Mutating a minibinder against deoxycytidylate deaminase

The target is deoxycytidylate deaminase.

Target sequence: MTVTEVTEGSVDNHIRPDWDEYGLSLAAAAATRADCTRRKVGAALMAADHSIVGTGYNGGPSKGLSCLRGECPRGRLTHEQLAADSPYDNTVGKCIALHAEWNVMLRASWAQLNGATLYITEEPCHICKNLIGGTNIQRIVWPGWEWIRNVAGVGELITSN

Starting binder: DEEEIEKLLNLPQDEFARRGAKAMVAEMKASGEFQLDESFWDEIEEFYIRLLRQMRRDDGGDPATRAFKRRRARRLLRYERNQ

All structures here are computed, and every statement about binding rests on a prediction for the modelled interface, not on a measurement.

Problem. With the starting binder as the baseline, what happens with glutamate in place of Phe47 and alanine in place of Arg50, both in helix 3?

Solution. Predicted binding is greatly reduced, and the mutant cannot be placed reliably. Binder Phe47 normally lies against target Trp102, Met105, Leu106 and Thr135, while binder Arg50 hydrogen-bonds to the Leu106 backbone. A charge probably suits that largely nonpolar patch badly, but alanine also gives up a bond, so neither swap alone can be blamed.

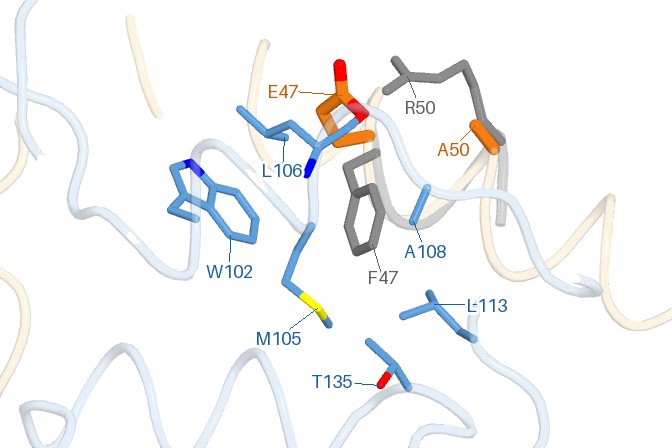
Glutamate 47 and alanine 50 on the baseline pose near target Trp102, Met105 and Leu106, with old side chains gray, new ones orange and target residues blue. These views use one predicted model apiece and draw its polar contacts as dashes; the text counts only contacts that most of the models share.

Problem. What does tyrosine in place of binder loop residue Phe34 do?

Solution. Predicted binding is essentially unchanged, and the baseline stands. Phenylalanine touches target Cys125 and Ile127; tyrosine touches His126 and Ile127 and hydrogen-bonds to Asn130. An added hydrogen bond need not pay, perhaps because its partners must give up water to form it.

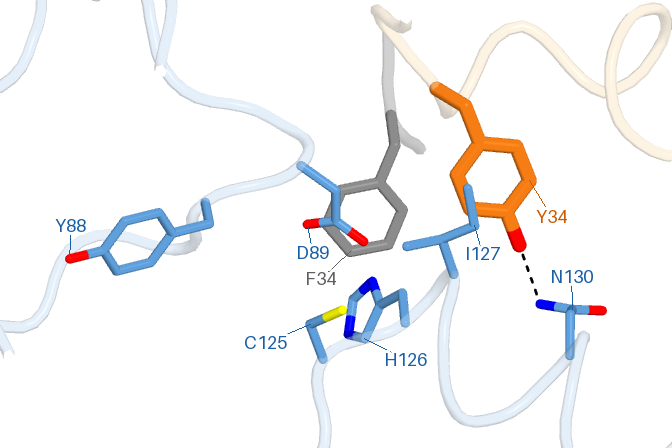
Tyrosine in place of Phe34, with target Cys125, His126, Ile127 and Asn130.

Problem. How does a mutant with valine in place of Glu43, in helix 3, fare?

Solution. Computed binding goes down sharply, with no dependable pose. Binder Glu43 only grazes target Leu106, so its contacts do not explain the loss. Valine's weak preference for helices may play a part.

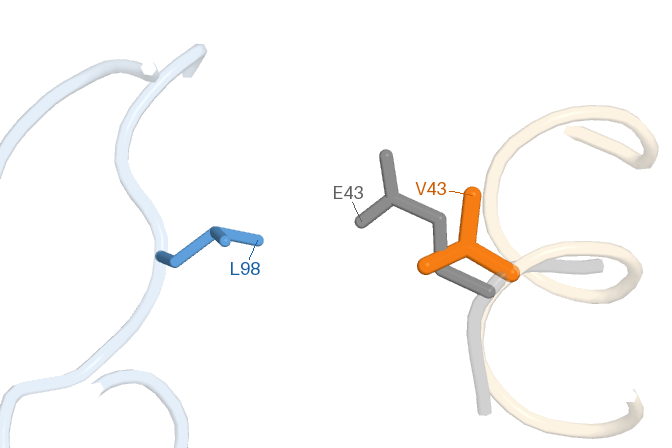
Valine in place of Glu43 on the baseline pose, with target Leu98.

Problem. What follows from valine in place of Phe47 and leucine in place of Tyr48, neighbors in the binder's helix 3?

Solution. The mutant underperforms badly in silico and finds no convincing position. Besides Phe47's ring, it loses Tyr48, which rests against target Leu131 and Gly134 and hydrogen-bonds to the Leu131 backbone. Smaller aliphatic side chains probably cover this surface poorly, though their separate effects are unknown.

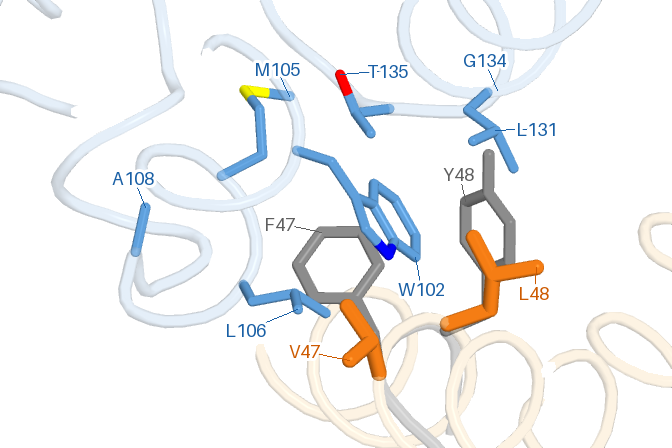
Valine 47 and leucine 48 on the baseline pose, with target Trp102, Met105, Leu106 and Leu131.

Problem. What is the effect of tryptophan in place of Met55, in the binder loop after helix 3?

Solution. This swap is expected to hurt binding. Both side chains lie against target Trp110, so the contacts offer no explanation. Flexible methionine may simply fit that ring better than a bulky, rigid indole does.

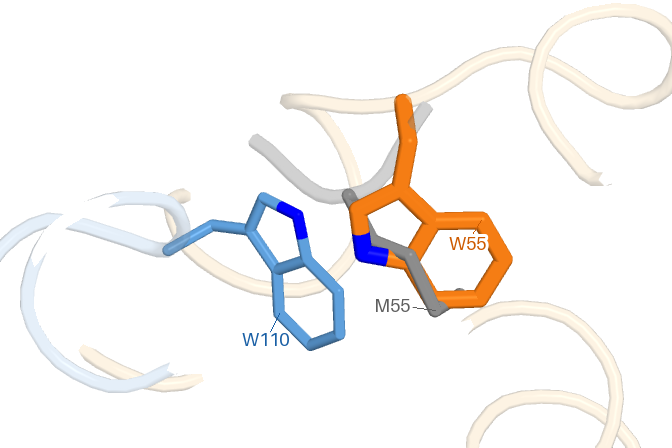
Tryptophan in place of Met55, with target Trp110.

Problem. How does the binder respond to methionine in place of Phe40 in helix 3 and alanine in place of Arg75 in helix 5?

Solution. Computed binding holds about level, so the baseline is retained. Methionine keeps phenylalanine's contact with target Leu98, while alanine gives up a salt bridge to target Glu156. Unless the effects cancel, neither the ring nor the salt bridge seems essential.

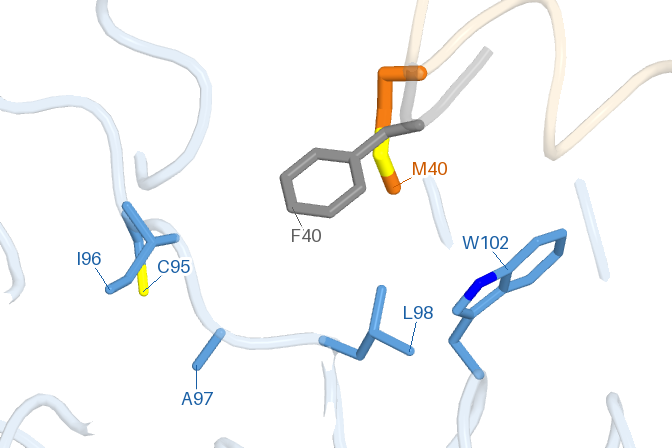
Methionine in place of Phe40, with target Ile96, Leu98 and Trp102.

Problem. What about threonine in place of Phe40 with leucine in place of Tyr48, both in the binder's helix 3?

Solution. Predicted binding is much reduced, and no trustworthy pose emerges. Small, polar threonine may not replace the contact with target Leu98 as methionine does, and leucine lacks the hydroxyl to bond with target Leu131. Both mutants carrying Leu48 fare poorly, but each has a second swap.

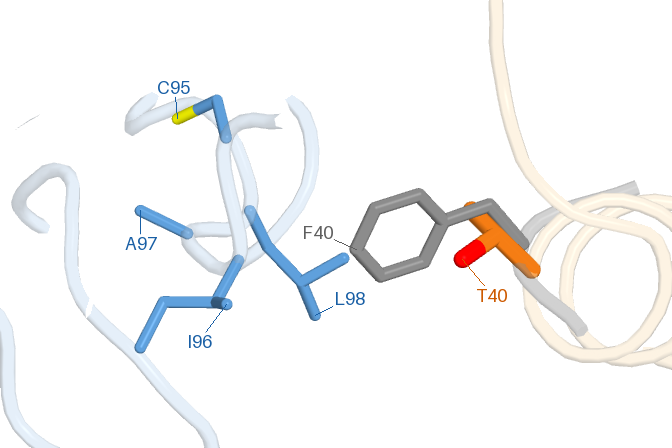
Threonine in place of Phe40 on the baseline pose, with target Ile96, Ala97 and Leu98.

Problem. What results from lysine in place of Gln54 in helix 3 and glutamine in place of Phe68 in helix 5?

Solution. Predicted binding is improved, and this mutant becomes the baseline. Binder Gln54 touches target Ser109 and bonds to the Trp110 backbone; lysine instead bonds to the backbone of Met105, Leu106 and Ala108. Its positive charge plausibly suits the carbonyls exposed where this target helix ends. Binder Phe68 lies against target Trp110, Gly134, Thr135 and Asn136; glutamine keeps Trp110 and hydrogen-bonds to Asn136.

The pose also shifts. Binder Leu36 meets target Asp89 and Ile127, binder Phe40 moves from Leu98 to Ile127, and binder Arg50 loses its bond to Leu106. The credit belongs to the pair of swaps.

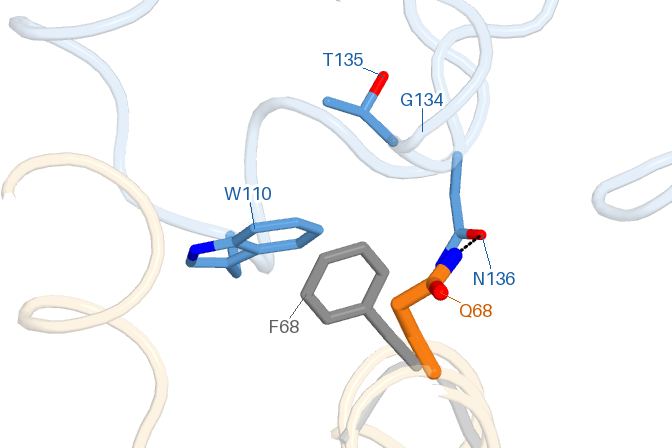
Glutamine in place of Phe68, with the old binder overlaid on the new pose, near target Trp110, Thr135 and Asn136.

Problem. What does alanine in place of binder loop residue Leu36 do?

Solution. Computed binding goes up, and the swap joins the baseline. Leucine presses against target Asp89 and Ile127, whereas alanine hardly reaches them. Binder Glu43 gains contact with target Trp102, though binder Lys54 loses its bond to Met105. Removing nonpolar bulk beside a charged aspartate may let the binder settle more comfortably.

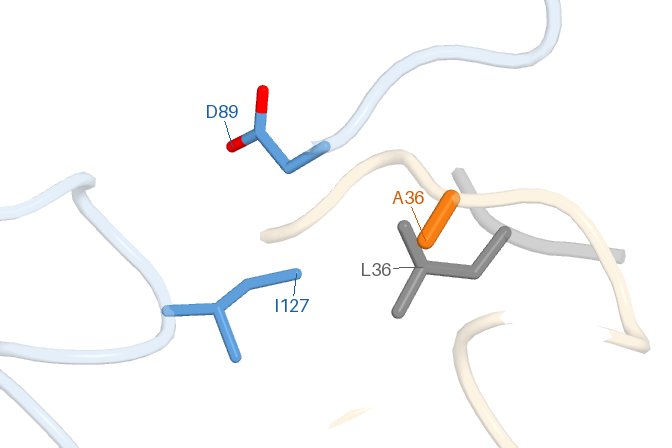
Alanine in place of Leu36, with target Asp89 and Ile127.

Problem. How does the binder fare with threonine in place of Phe34 and leucine in place of Ala36, in the same loop?

Solution. It underperforms the baseline in silico. Binder Phe34 now spans target His126, Ile127 and Asn130, but threonine reaches only Ile127. Leucine returns to Asp89 and Ile127, and binder Glu43 loses Trp102 again. Undoing the previous gain probably contributes, so threonine's own cost is uncertain.

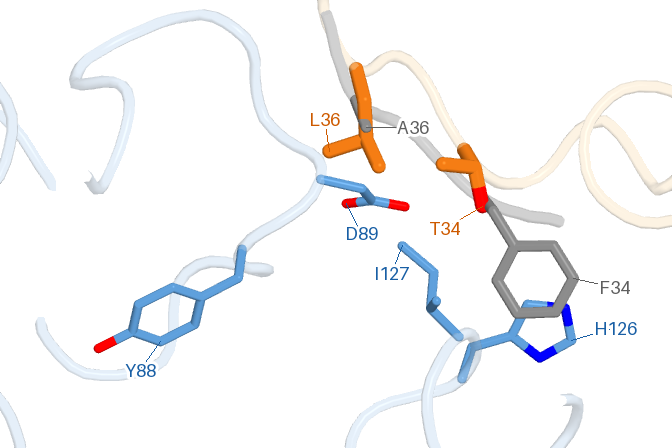
Threonine 34 and leucine 36, with the old binder overlaid on the new pose, near target Asp89, His126 and Ile127.

Problem. What happens with isoleucine in place of Phe47 in the binder's helix 3?

Solution. Predicted binding is reduced by a wide margin. Phenylalanine covers target Trp102, Met105, Leu106 and Leu131, while isoleucine retains only Trp102. Binder Leu51 also loses target Trp110, and a regained salt bridge from binder Arg75 to target Glu156 does not compensate. This single swap suggests that being hydrophobic is not enough here: the ring's size and shape matter.

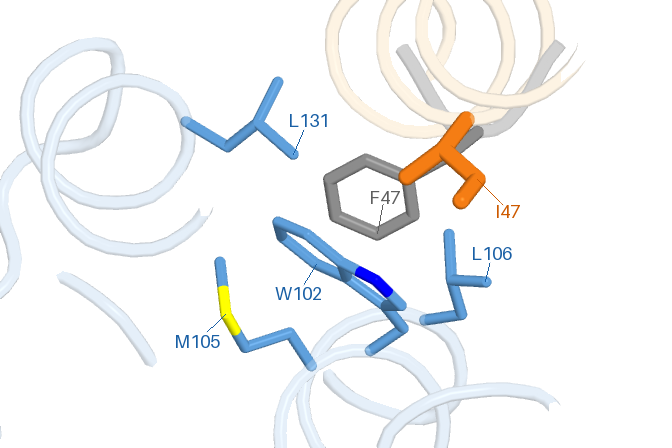
Isoleucine in place of Phe47, with target Trp102, Met105, Leu106 and Leu131.

Problem. What is the effect of tyrosine in place of Arg50, also in helix 3?

Solution. The swap is expected to hurt binding severely. Tyrosine keeps arginine's contact with target Leu106 and even bonds to its backbone. Elsewhere, however, binder Met28 and Phe34 lose target Asn130, and binder Phe40 loses Trp102. The rigid ring may gain locally while disturbing the wider fit.

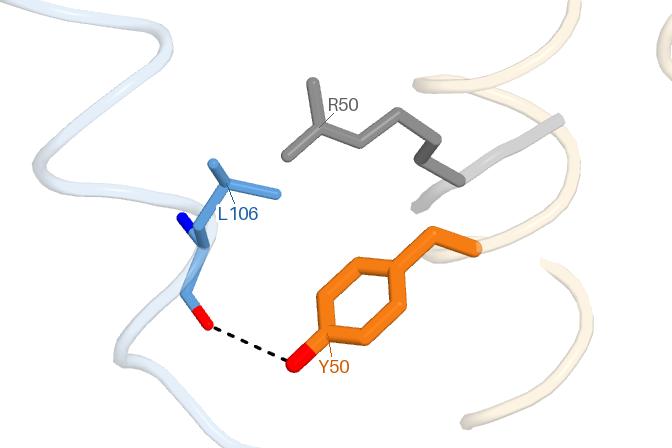
Tyrosine in place of Arg50, with target Leu106.

Problem. What comes of leucine in place of binder loop residue Glu33 and valine in place of Ile44 in helix 3?

Solution. The mutant outperforms the baseline in silico and replaces it. Position 33 gives up a backbone hydrogen bond to target His126 and now only brushes it. Valine keeps isoleucine's contacts with target Trp102, Ile127 and Leu131, and binder Trp41 newly reaches Ile127. A smaller residue at 44 might allow a closer fit, but neither swap is tested alone.

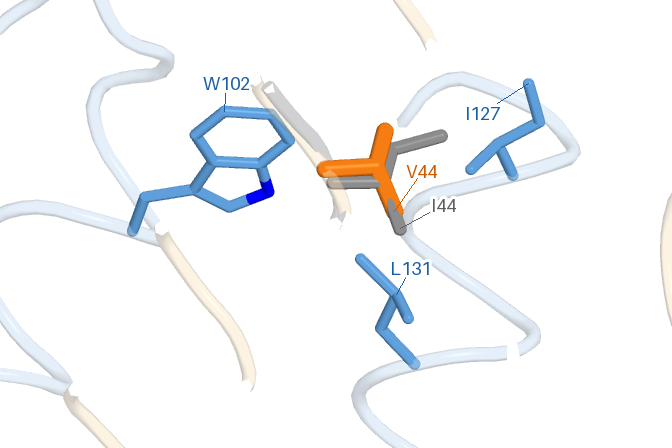
Valine in place of Ile44, with target Trp102, Ile127 and Leu131.

Problem. How do tyrosine in place of Phe34 and serine in place of Asp62, both in binder loops, affect the prediction?

Solution. Computed binding goes down steeply. Tyrosine preserves the contacts with target His126, Ile127 and Asn130 and adds a bond to Asn130. Serine keeps aspartate's bond to target Asn114 but loses Ala111. Since Tyr34 is neutral in the starting binder, suspicion falls on Ser62, although the baseline has changed and the small contact differences explain little.

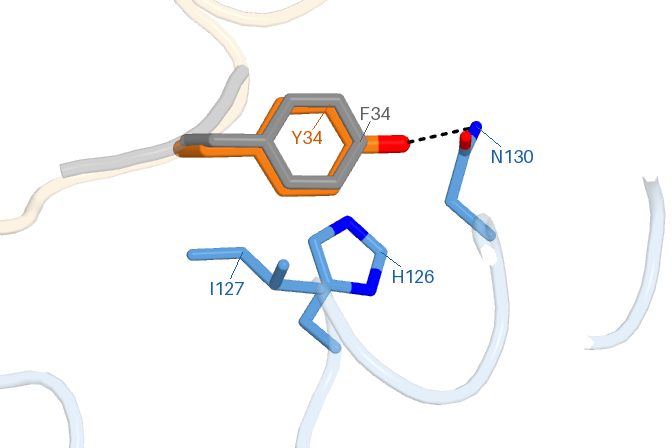
Tyrosine in place of Phe34, with target His126, Ile127 and Asn130.

Problem. What follows from arginine in place of Glu43 in helix 3 and alanine in place of Thr65 in helix 5?

Solution. Predicted binding is heavily reduced, leaving the pose unresolved. In the baseline, binder Glu43 lies against target Trp102, and binder Thr65 touches Trp110 and hydrogen-bonds to Asn114. The charge reversal, the lost hydroxyl or both could be responsible.

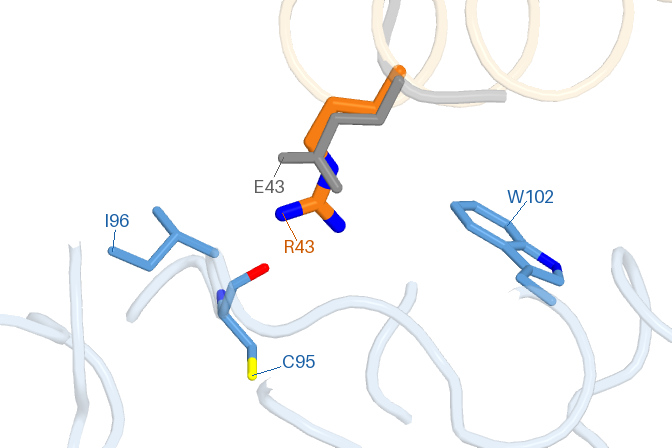
Arginine in place of Glu43 on the baseline pose, with target Ile96 and Trp102.

Problem. What does valine in place of Leu51, in the binder's helix 3, do?

Solution. In silico, the mutant underperforms by a long way. Leucine nestles against target Met105, Leu106 and Trp110, and its backbone bonds to Trp110. With valine, the binder adopts a different pose in which this position touches only Thr135. The shorter, beta-branched side chain probably cannot fill the original site.

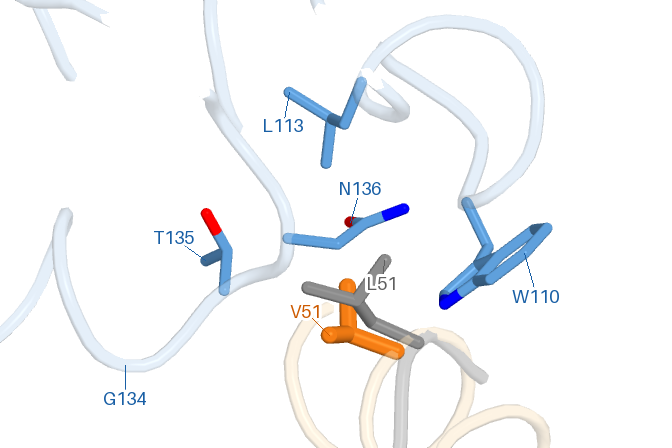
Valine in place of Leu51, with the old binder overlaid on the new pose, near target Trp110 and Thr135.

Problem. How does the binder fare with alanine in place of Phe47 and phenylalanine in place of Tyr48 in helix 3?

Solution. Computed binding goes far down, and no pose is credible. Alanine removes the ring covering target Trp102, Met105, Leu106 and Leu131, whereas phenylalanine could in principle keep Tyr48's contact with Leu131. Given the isoleucine result, position 47 is the likelier cause.

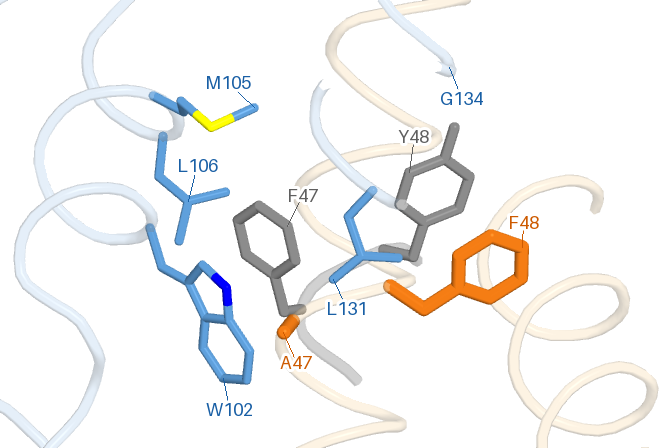
Alanine 47 and phenylalanine 48 on the baseline pose, with target Trp102, Met105, Leu106 and Leu131.

Problem. What is the effect of leucine in place of Lys54 in the binder's helix 3?

Solution. Predicted binding is strongly reduced. Lysine hydrogen-bonds to the backbone of target Leu106 and Ala108, which leucine's side chain cannot do. Leucine lies against Trp110 instead, the pose shifts, and binder Gln68 loses target Thr135. Lysine's polar bonds appear to help hold the binder in register.

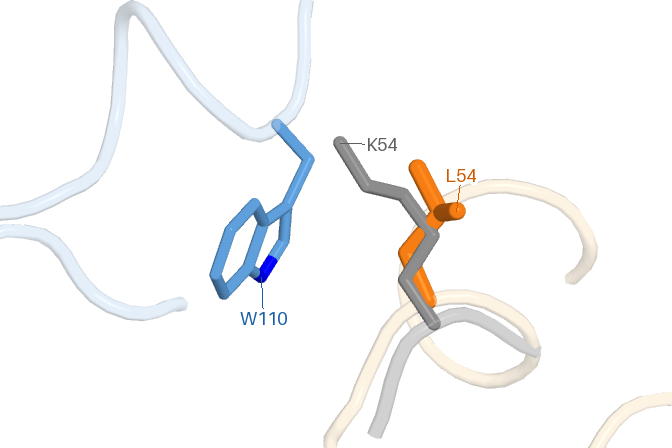
Leucine in place of Lys54, with the old binder overlaid on the new pose, near target Trp110.

The best design is the standing baseline, which carries Leu33, Ala36, Val44, Lys54 and Gln68. Its predicted binding is greatly improved over the start, and its interface is modelled with confidence.

Final binder: DEEEIEKLLNLPQDEFARRGAKAMVAEMKASGLFQADESFWDEVEEFYIRLLRKMRRDDGGDPATRAQKRRRARRLLRYERNQ

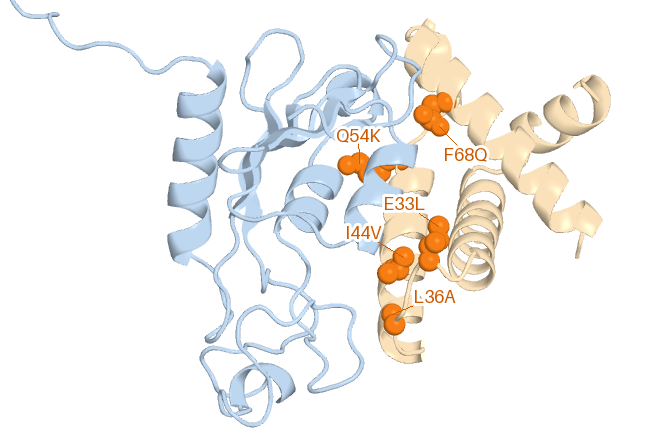
The whole final complex, with the target pale blue, the binder pale orange and side chains that differ from the start as orange spheres.

The predictions favor a binder whose helix 3 covers the target's nonpolar surface at Trp102, Met105, Leu106, Trp110, Ile127 and Leu131. Binder Phe47 and Leu51 have the clearest support, since even modest hydrophobic swaps at either are costly. Phe40, Trp41, Val44 and Tyr48 extend this face, with Met55 against target Trp110 and an aromatic residue at 34 against His126, Ile127 and Asn130.

Around that core, the predictions favor lysine at binder position 54 for the backbone of target Leu106 and Ala108, and a small residue at 36 beside target Asp89. They also support keeping Glu43 and Arg50. Binder Asp62 and Thr65 bond to target Asn114, and Gln68 and Arg71 to Asn136, though their individual value is untested.

The swaps to avoid, by these predictions, are those that shrink 47 or 51, put leucine at 36 or 54, or introduce valine at 43, tyrosine at 50 or tryptophan at 55. An extra hydrogen bond or salt bridge seems worth little if the nonpolar core loses its fit.